Engineer: The target is the phosphocarrier protein HPr from Bacillota: MITFQYTVKSHMGLHARPASDLSAMARTFSSTITVYSRQRSANVRRIVELMEINVGRNEILLFEIEGSDEQQAADELRRYCERRL

The starting nanobody is: EVQLLESGGGEVQPGGSLRLSCAASGFTFSTYYMSWYRQAPGKQREWVSVILPGGETYYAESVKGRFTISRDNAKNTLYLQMSSLRAEDTAVYYCTSDVALTDYSVLGRVYWGQGTLVTVKP

Predicted starting complex, target first:
Amino acid sequence: MITFQYTVKSHMGLHARPASDLSAMARTFSSTITVYSRQRSANVRRIVELMEINVGRNEILLFEIEGSDEQQAADELRRYCERRL
Amino acid sequence: EVQLLESGGGEVQPGGSLRLSCAASGFTFSTYYMSWYRQAPGKQREWVSVILPGGETYYAESVKGRFTISRDNAKNTLYLQMSSLRAEDTAVYYCTSDVALTDYSVLGRVYWGQGTLVTVKP
Repeated sequence: MITFQYTVKSHMGLHARPASDLSAMARTFSSTITVYSRQRSANVRRIVELMEINVGRNEILLFEIEGSDEQQAADELRRYCERRL
Repeated sequence: EVQLLESGGGEVQPGGSLRLSCAASGFTFSTYYMSWYRQAPGKQREWVSVILPGGETYYAESVKGRFTISRDNAKNTLYLQMSSLRAEDTAVYYCTSDVALTDYSVLGRVYWGQGTLVTVKP
């Protein structure tokens, strides 16, 4: 299991485009990817869950990644966050 | 310059219907993610619905089955058809766009309208 935190820099946080991008990315990996913010969580594969956690700028995302490809998934997630969030 | 202008809000009785419109300009409307958000008095802004460039639609659980998002690319207009309205739907509704400039290597910009008030009388 890999975990990492990311502080959101995007003005709108986890809005439609990032949620769609993350959902699509998550489906390419066999690992289970869960994101936490405050007291909410979402399965990253599920765009509705991502939209409903209502993450904003300066909020901390905690990702938990577990599976056979967890290192690859974590690397791609980190790169995405740094470019888009 | 990107502009989003919401309209169609007003007062309605419980169980009633309203259609919100969002006139968009300053970008290629058909290629962008379009969303509705709402903010009730004293509450945080919450996501309501999204329509993706490919036409896929998604809804928050609280509105699923009652609200329908759609877009008219010829008129650069986003819609939210609201039915079976309830008191908890009272809020200012915002149209948003994730405008990707032609340089997709840059962080996407999200634009907001001024909002339109929907009041569902108790």

Analyst: All the structures and binding outcomes here are computer predictions, not measurements.

Engineer: Numbering sequentially along each chain, what happens when the binder takes aspartate 98 to glutamate and glycine 108 to tyrosine, both in CDR3?

Analyst: The variant is a better predicted binder. Asp98 rests against the target's His15 and Arg17, while the longer Glu98 adds a hydrogen bond to the histidine and a salt bridge to the arginine. The binder's Tyr108 also meets that arginine, where glycine had no steady contact. The pose shifts: binder Gln44 gains a hydrogen bond to target Asn54, and binder Tyr33 leaves target Ser20. Either mutation could be responsible, and both enter the running best.

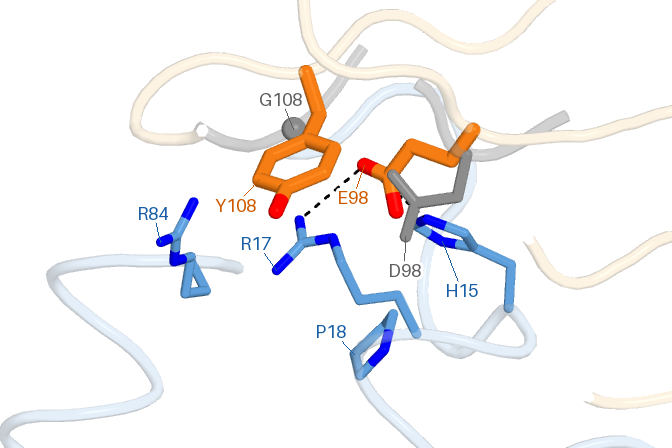
Aspartate 98 to glutamate and glycine 108 to tyrosine, with old side chains gray, new ones orange, and target His15, Arg17, Pro18 and Arg84 blue. Here and below, any dashes link polar atoms that lie close in one sampled model; the description keeps to bonds found in a majority of the models.

Engineer: What about tyrosine 58 to asparagine with tyrosine 108 to phenylalanine?

Analyst: Predicted binding is greatly reduced. In the running best, Tyr58 in CDR2 covers the target's Ile47 and Val48. Small, polar asparagine may suit that hydrophobic patch poorly, but binder position 108 also loses its hydroxyl, and there is no reliable pose to inspect.

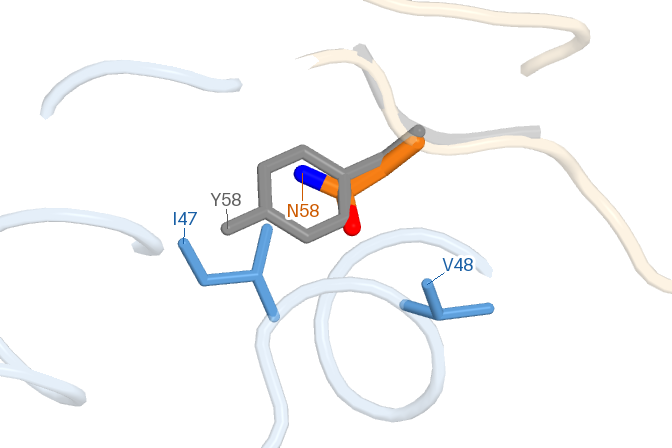
Tyrosine 58 to asparagine, beside target Ile47 and Val48.

Engineer: And glutamate 98 to aspartate with valine 110 to threonine?

Analyst: This is a far poorer predicted binder, with no dependable pose. Shortening Glu98 probably costs its bonds to target His15 and Arg17, while threonine puts a hydroxyl where CDR3's Val110 meets the target's nonpolar Met12. Either could contribute.

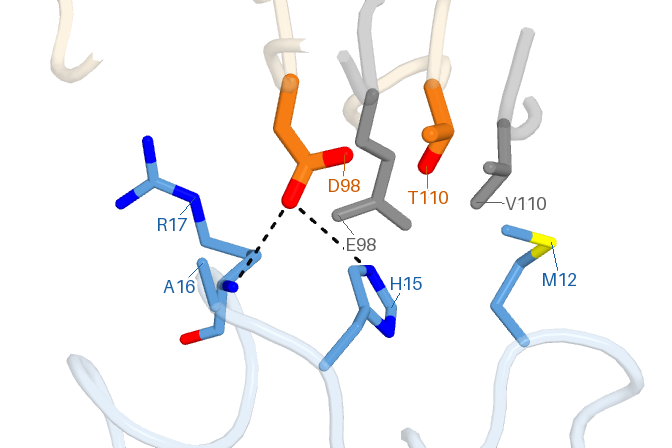
Glutamate 98 to aspartate and valine 110 to threonine, with target Met12, His15, Ala16 and Arg17.

Engineer: How does leucine 107 to tyrosine fare?

Analyst: Predicted binding is essentially unchanged. Neither side chain at this CDR3 position holds a steady contact with the target, which may be why. The running best keeps leucine.

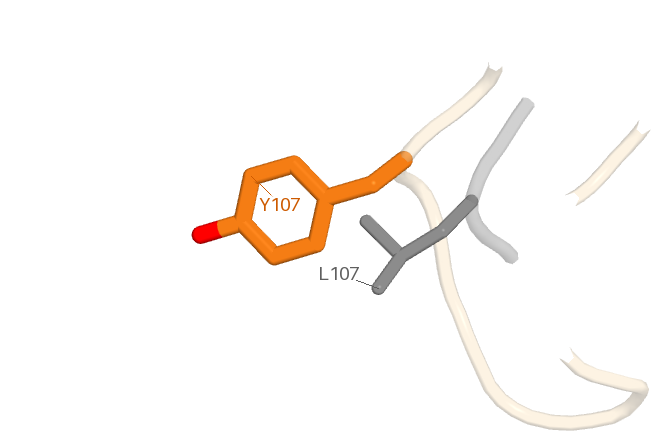
Leucine 107 to tyrosine, with no target residue close enough to draw.

Engineer: What about valine 50 to threonine and tyrosine 58 to histidine, in CDR2?

Analyst: The pair is expected to hurt. The binder's Val50 only grazes target Ala16, while its Tyr58 lies against target Ile47 and Val48. Both mutations bring more polar groups toward nonpolar surfaces, a plausible cost, though the variant's placement is uncertain.

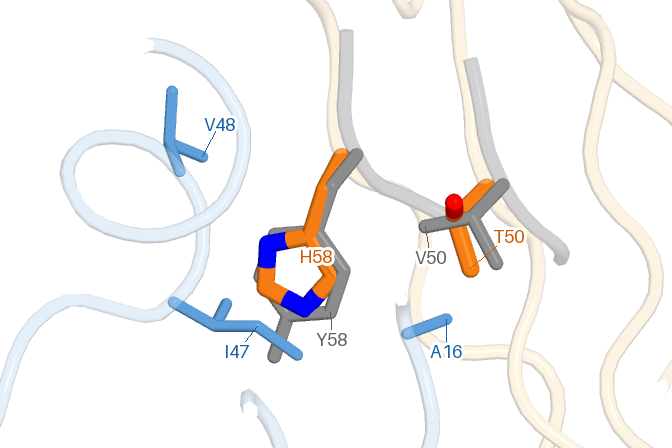
Valine 50 to threonine and tyrosine 58 to histidine, with target Ala16, Ile47 and Val48.

Engineer: And glutamate 98 to histidine alone?

Analyst: Predicted binding is sharply reduced. Glu98 hydrogen-bonds to target His15 and pairs with the positive charge of target Arg17. Histidine has neither its negative charge nor its flexible reach. No trustworthy pose emerges, but this single mutation shows that the position matters to the prediction.

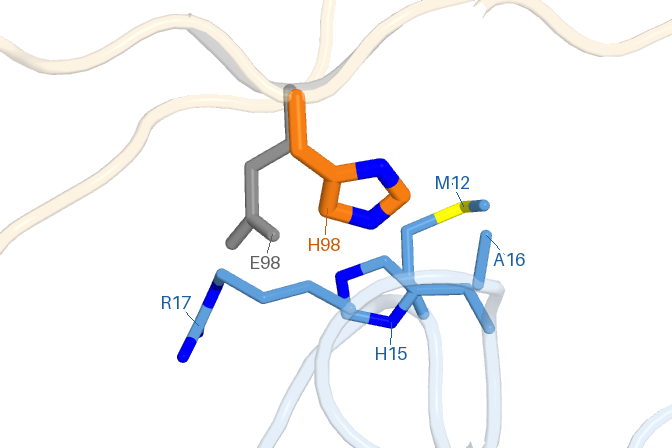
Glutamate 98 to histidine, laid onto the earlier design's pose, with target Met12, His15, Ala16 and Arg17.

Engineer: What does tyrosine 33 to leucine with glutamate 98 to threonine do?

Analyst: It gives a poorer predicted binder, whose contacts cannot be assigned. It removes both the CDR1 ring lying against target Ala16 and Arg17 and the carboxylate bonded to target His15 and Arg17. Short, neutral threonine is unlikely to replace that carboxylate, but neither mutation is isolated.

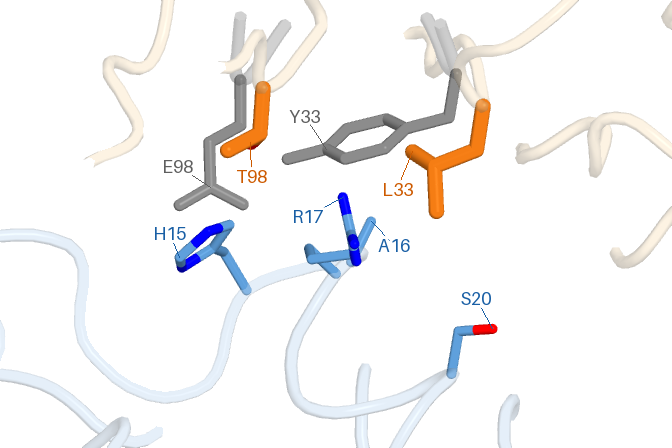
Tyrosine 33 to leucine and glutamate 98 to threonine, with target His15, Ala16, Arg17 and Ser20.

Engineer: How about tyrosine 33 to phenylalanine?

Analyst: That is expected to hurt, and it leaves the pose uncertain. Only the hydroxyl goes, yet in the running best Tyr33 touches target Ala16 and Arg17 without a hydrogen bond to the target. The contacts do not explain the loss.

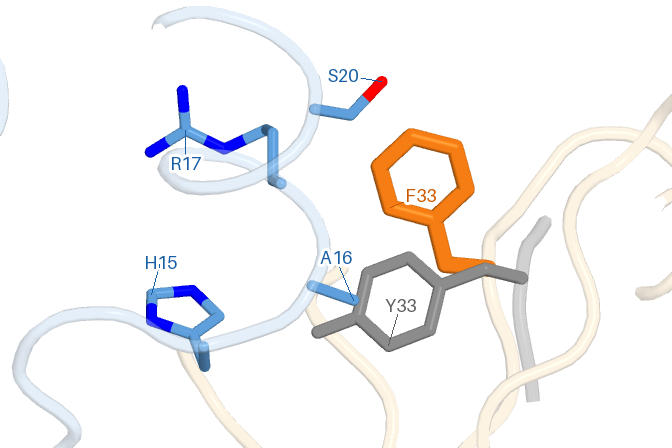
Tyrosine 33 to phenylalanine, with target His15, Ala16, Arg17 and Ser20.

Engineer: And valine 99 to aspartate, in CDR3?

Analyst: Predicted binding is improved. Val99 has no lasting target contact, whereas Asp99 makes a backbone hydrogen bond with target Arg17. Binder Tyr33 regains target Ser20, hydrogen bond included, and binder Glu61 settles against target Glu52, although binder Glu98 loses its salt bridge. Since the new bond at position 99 involves backbone, aspartate may act by reshaping the loop or adding negative charge near the arginine. It joins the running best.

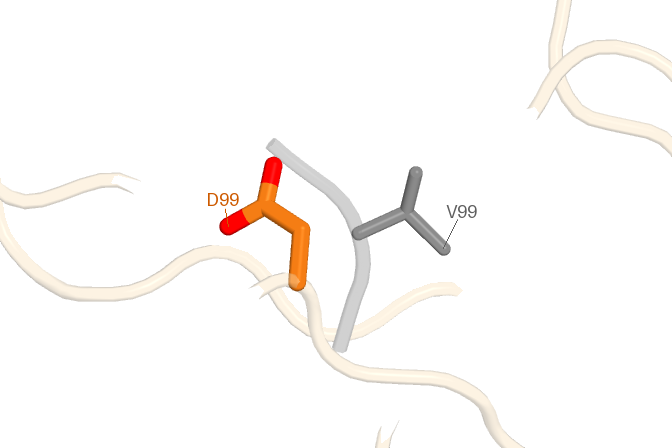
Valine 99 to aspartate, with no target residue close enough to draw.

Engineer: What about tyrosine 33 to valine with tyrosine 58 to glutamate?

Analyst: The variant is a much poorer predicted binder and cannot be placed reliably. Valine cannot reproduce Tyr33's hydrogen bond to target Ser20, and glutamate brings a charge toward target Ile47 and Val48. Losing both aromatic surfaces together may also matter.

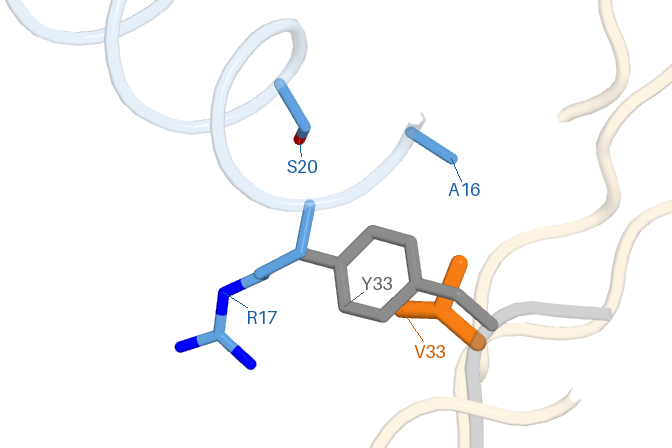
Tyrosine 33 to valine, with target Ala16, Arg17 and Ser20.

Engineer: How does glutamate 98 to phenylalanine fare?

Analyst: Predicted binding is greatly reduced. In the running best, Glu98 now hydrogen-bonds to target His15 and to the backbone of target Ala16 and Arg17. A carboxylate suits the exposed backbone amides at the start of a helix, and phenylalanine cannot accept those bonds. That is the likely reason, though no firm pose confirms it.

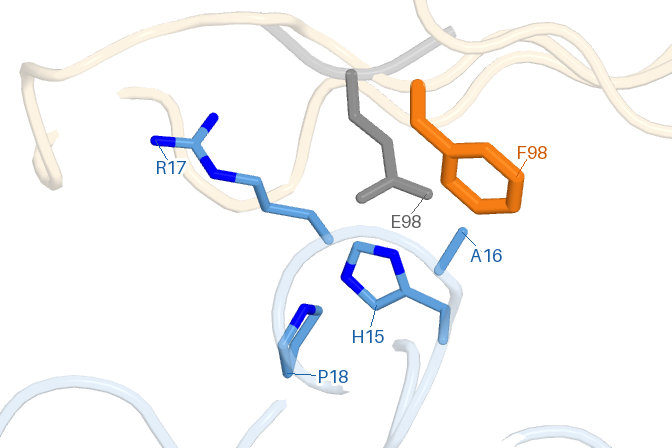
Glutamate 98 to phenylalanine, with target His15, Ala16, Arg17 and Pro18.

Engineer: And threonine 102 to glutamine with tyrosine 104 to isoleucine, in CDR3?

Analyst: Predicted binding stays about the same. Thr102's hydrogen bond to target Arg17 and Tyr104's contact with target Arg83 give way to glancing contacts, glutamine with target Arg84 and isoleucine with target Arg83 and Arg84. Binder Glu61 also loses its packing with target Glu52. Those interactions appear dispensable here, and the running best stands.

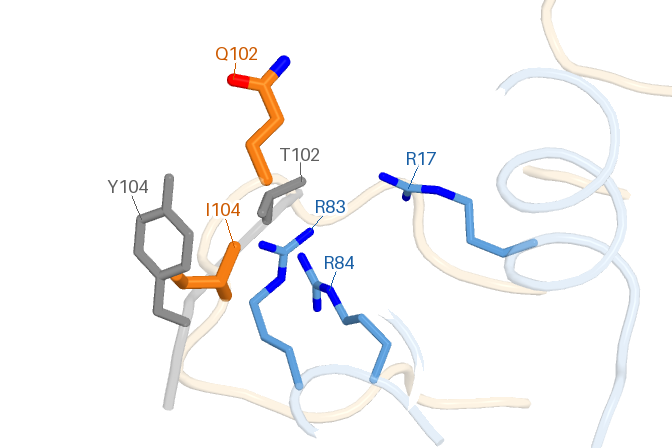
Threonine 102 to glutamine and tyrosine 104 to isoleucine, with target Arg17, Arg83 and Arg84.

Engineer: What about tyrosine 104 to leucine with tyrosine 108 to methionine?

Analyst: The pair is expected to make little difference. Leu104 keeps contact with target Arg83 and adds Arg84. Met108 still lies against target Arg17, Pro18 and Arg84, but lacks tyrosine's contact with target His15 and its hydrogen bonds to target Asp21 and Arg84. Hydrogen bonds from binder Tyr33 and Ala100 also go, as does binder Glu61's packing. Nonpolar bulk may be enough here, but neither mutation is kept.

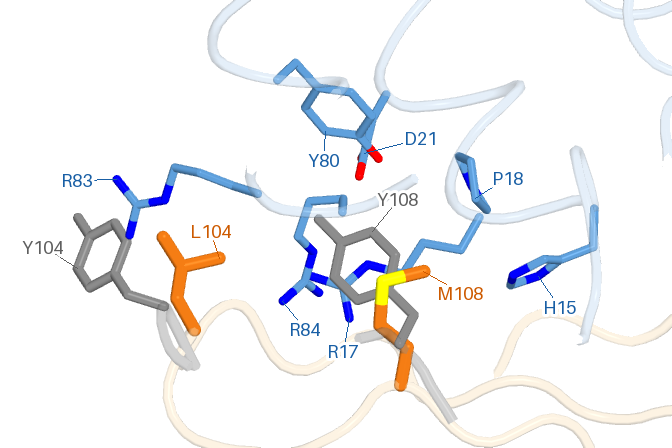
Tyrosine 104 to leucine and tyrosine 108 to methionine, with target residues including Arg17, Pro18, Asp21, Arg83 and Arg84.

Engineer: And tyrosine 33 to leucine with tyrosine 59 to alanine?

Analyst: Predicted binding is roughly unchanged. Leu33 keeps target Ala16 and Arg17 but loses Ser20. In CDR2, Tyr59 only brushes target Val48 and Glu52, and alanine still brushes the valine. Hydrogen bonds from binder Ala100 to target Arg17 and binder Tyr108 to target Arg84 disappear. Tyr33 thus seems replaceable in this setting, despite the earlier phenylalanine result. The running best retains both tyrosines.

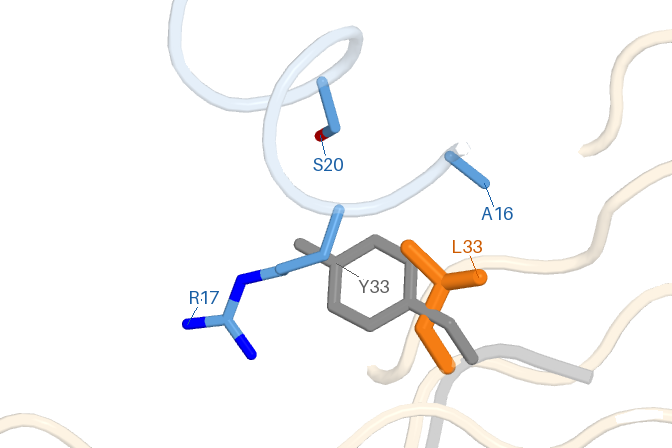
Tyrosine 33 to leucine, with target Ala16, Arg17 and Ser20.

Engineer: What does tyrosine 58 to lysine with threonine 102 to aspartate do?

Analyst: It gives a better predicted binder. Lys58 keeps contact with target Val48, presumably through its hydrocarbon stem, but not with Ile47. Asp102 makes a backbone hydrogen bond with target Arg17 in place of threonine's bond. That arginine also gains a salt bridge from binder Asp103 and a hydrogen bond from binder Tyr108, while binder Glu61 loses its packing with target Glu52. A closer fit around the arginine may explain the gain, but neither mutation is tested alone. Both are carried forward.

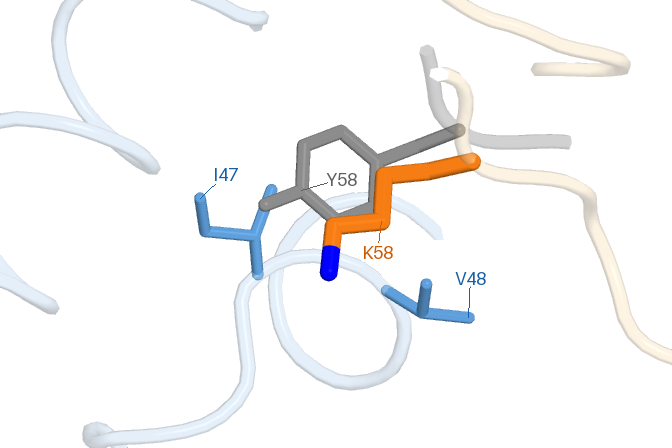
Tyrosine 58 to lysine, beside target Ile47 and Val48.

Engineer: How about serine 35 to isoleucine, in CDR1?

Analyst: It is expected to hurt badly. Ser35 sits just within reach of target Ala16 and Met51. A bulky, branched side chain may crowd that space, though the variant has no reliable pose to show it.

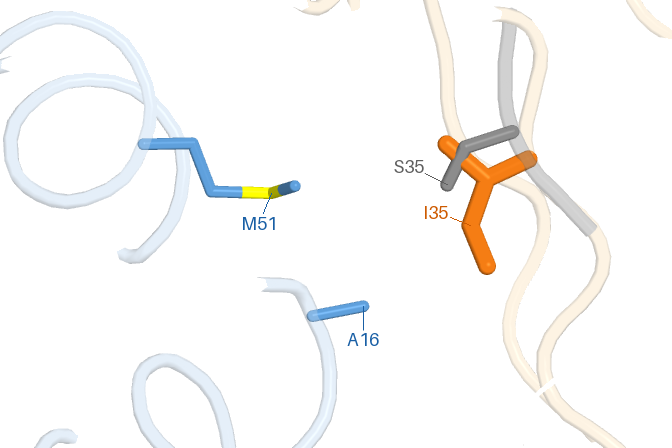
Serine 35 to isoleucine, with target Ala16 and Met51.

Engineer: Which design is best overall?

Analyst: The one combining tyrosine 58 to lysine, aspartate 98 to glutamate, valine 99 to aspartate, threonine 102 to aspartate and glycine 108 to tyrosine. It is a far better predicted binder than the start, with a confidently modelled interface. Its sequence is: EVQLLESGGGEVQPGGSLRLSCAASGFTFSTYYMSWYRQAPGKQREWVSVILPGGETKYAESVKGRFTISRDNAKNTLYLQMSSLRAEDTAVYYCTSEDALDDYSVLYRVYWGQGTLVTVKP

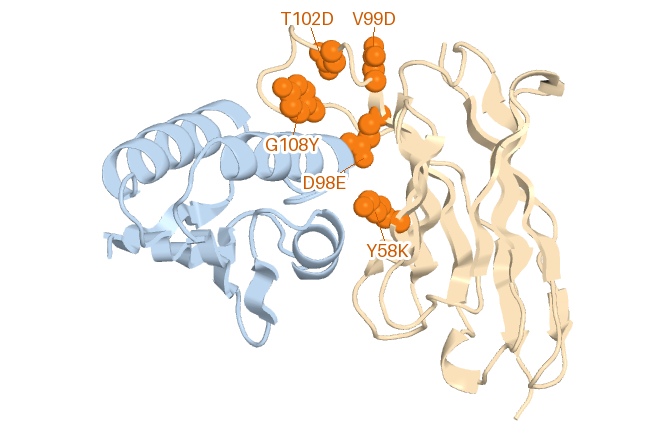
The whole final complex, with the target pale blue, the binder pale orange, and side chains that differ from the start as orange spheres.

Engineer: What does this target want from a binder?

Analyst: The predictions favor an acidic CDR3 gathered around target His15 and Arg17. On the binder, that means glutamate at 98 to reach the histidine and neighboring backbone, backbone hydrogen bonds at Asp99, Ala100 and Asp102, and a salt bridge from Asp103. A large side chain at 108, tyrosine or apparently methionine, covers target Arg17, Pro18 and Arg84.

The favored design also covers the target's hydrophobic patches: binder Trp47 meets target Val48 and Met51, binder Lys58 shares that valine, and binder Tyr37, Val110 and Trp112 surround target Met12. Tyrosine is the safest choice at binder position 33, while 59, 104 and 107 tolerate the mutations tried.

The predictions argue most directly against histidine or phenylalanine at binder position 98, isoleucine at 35 and, less strongly, phenylalanine at 33. Asparagine, histidine or glutamate at 58, valine at 33, and threonine at 50, 98 or 110 also deserve caution, though each appears only alongside another mutation.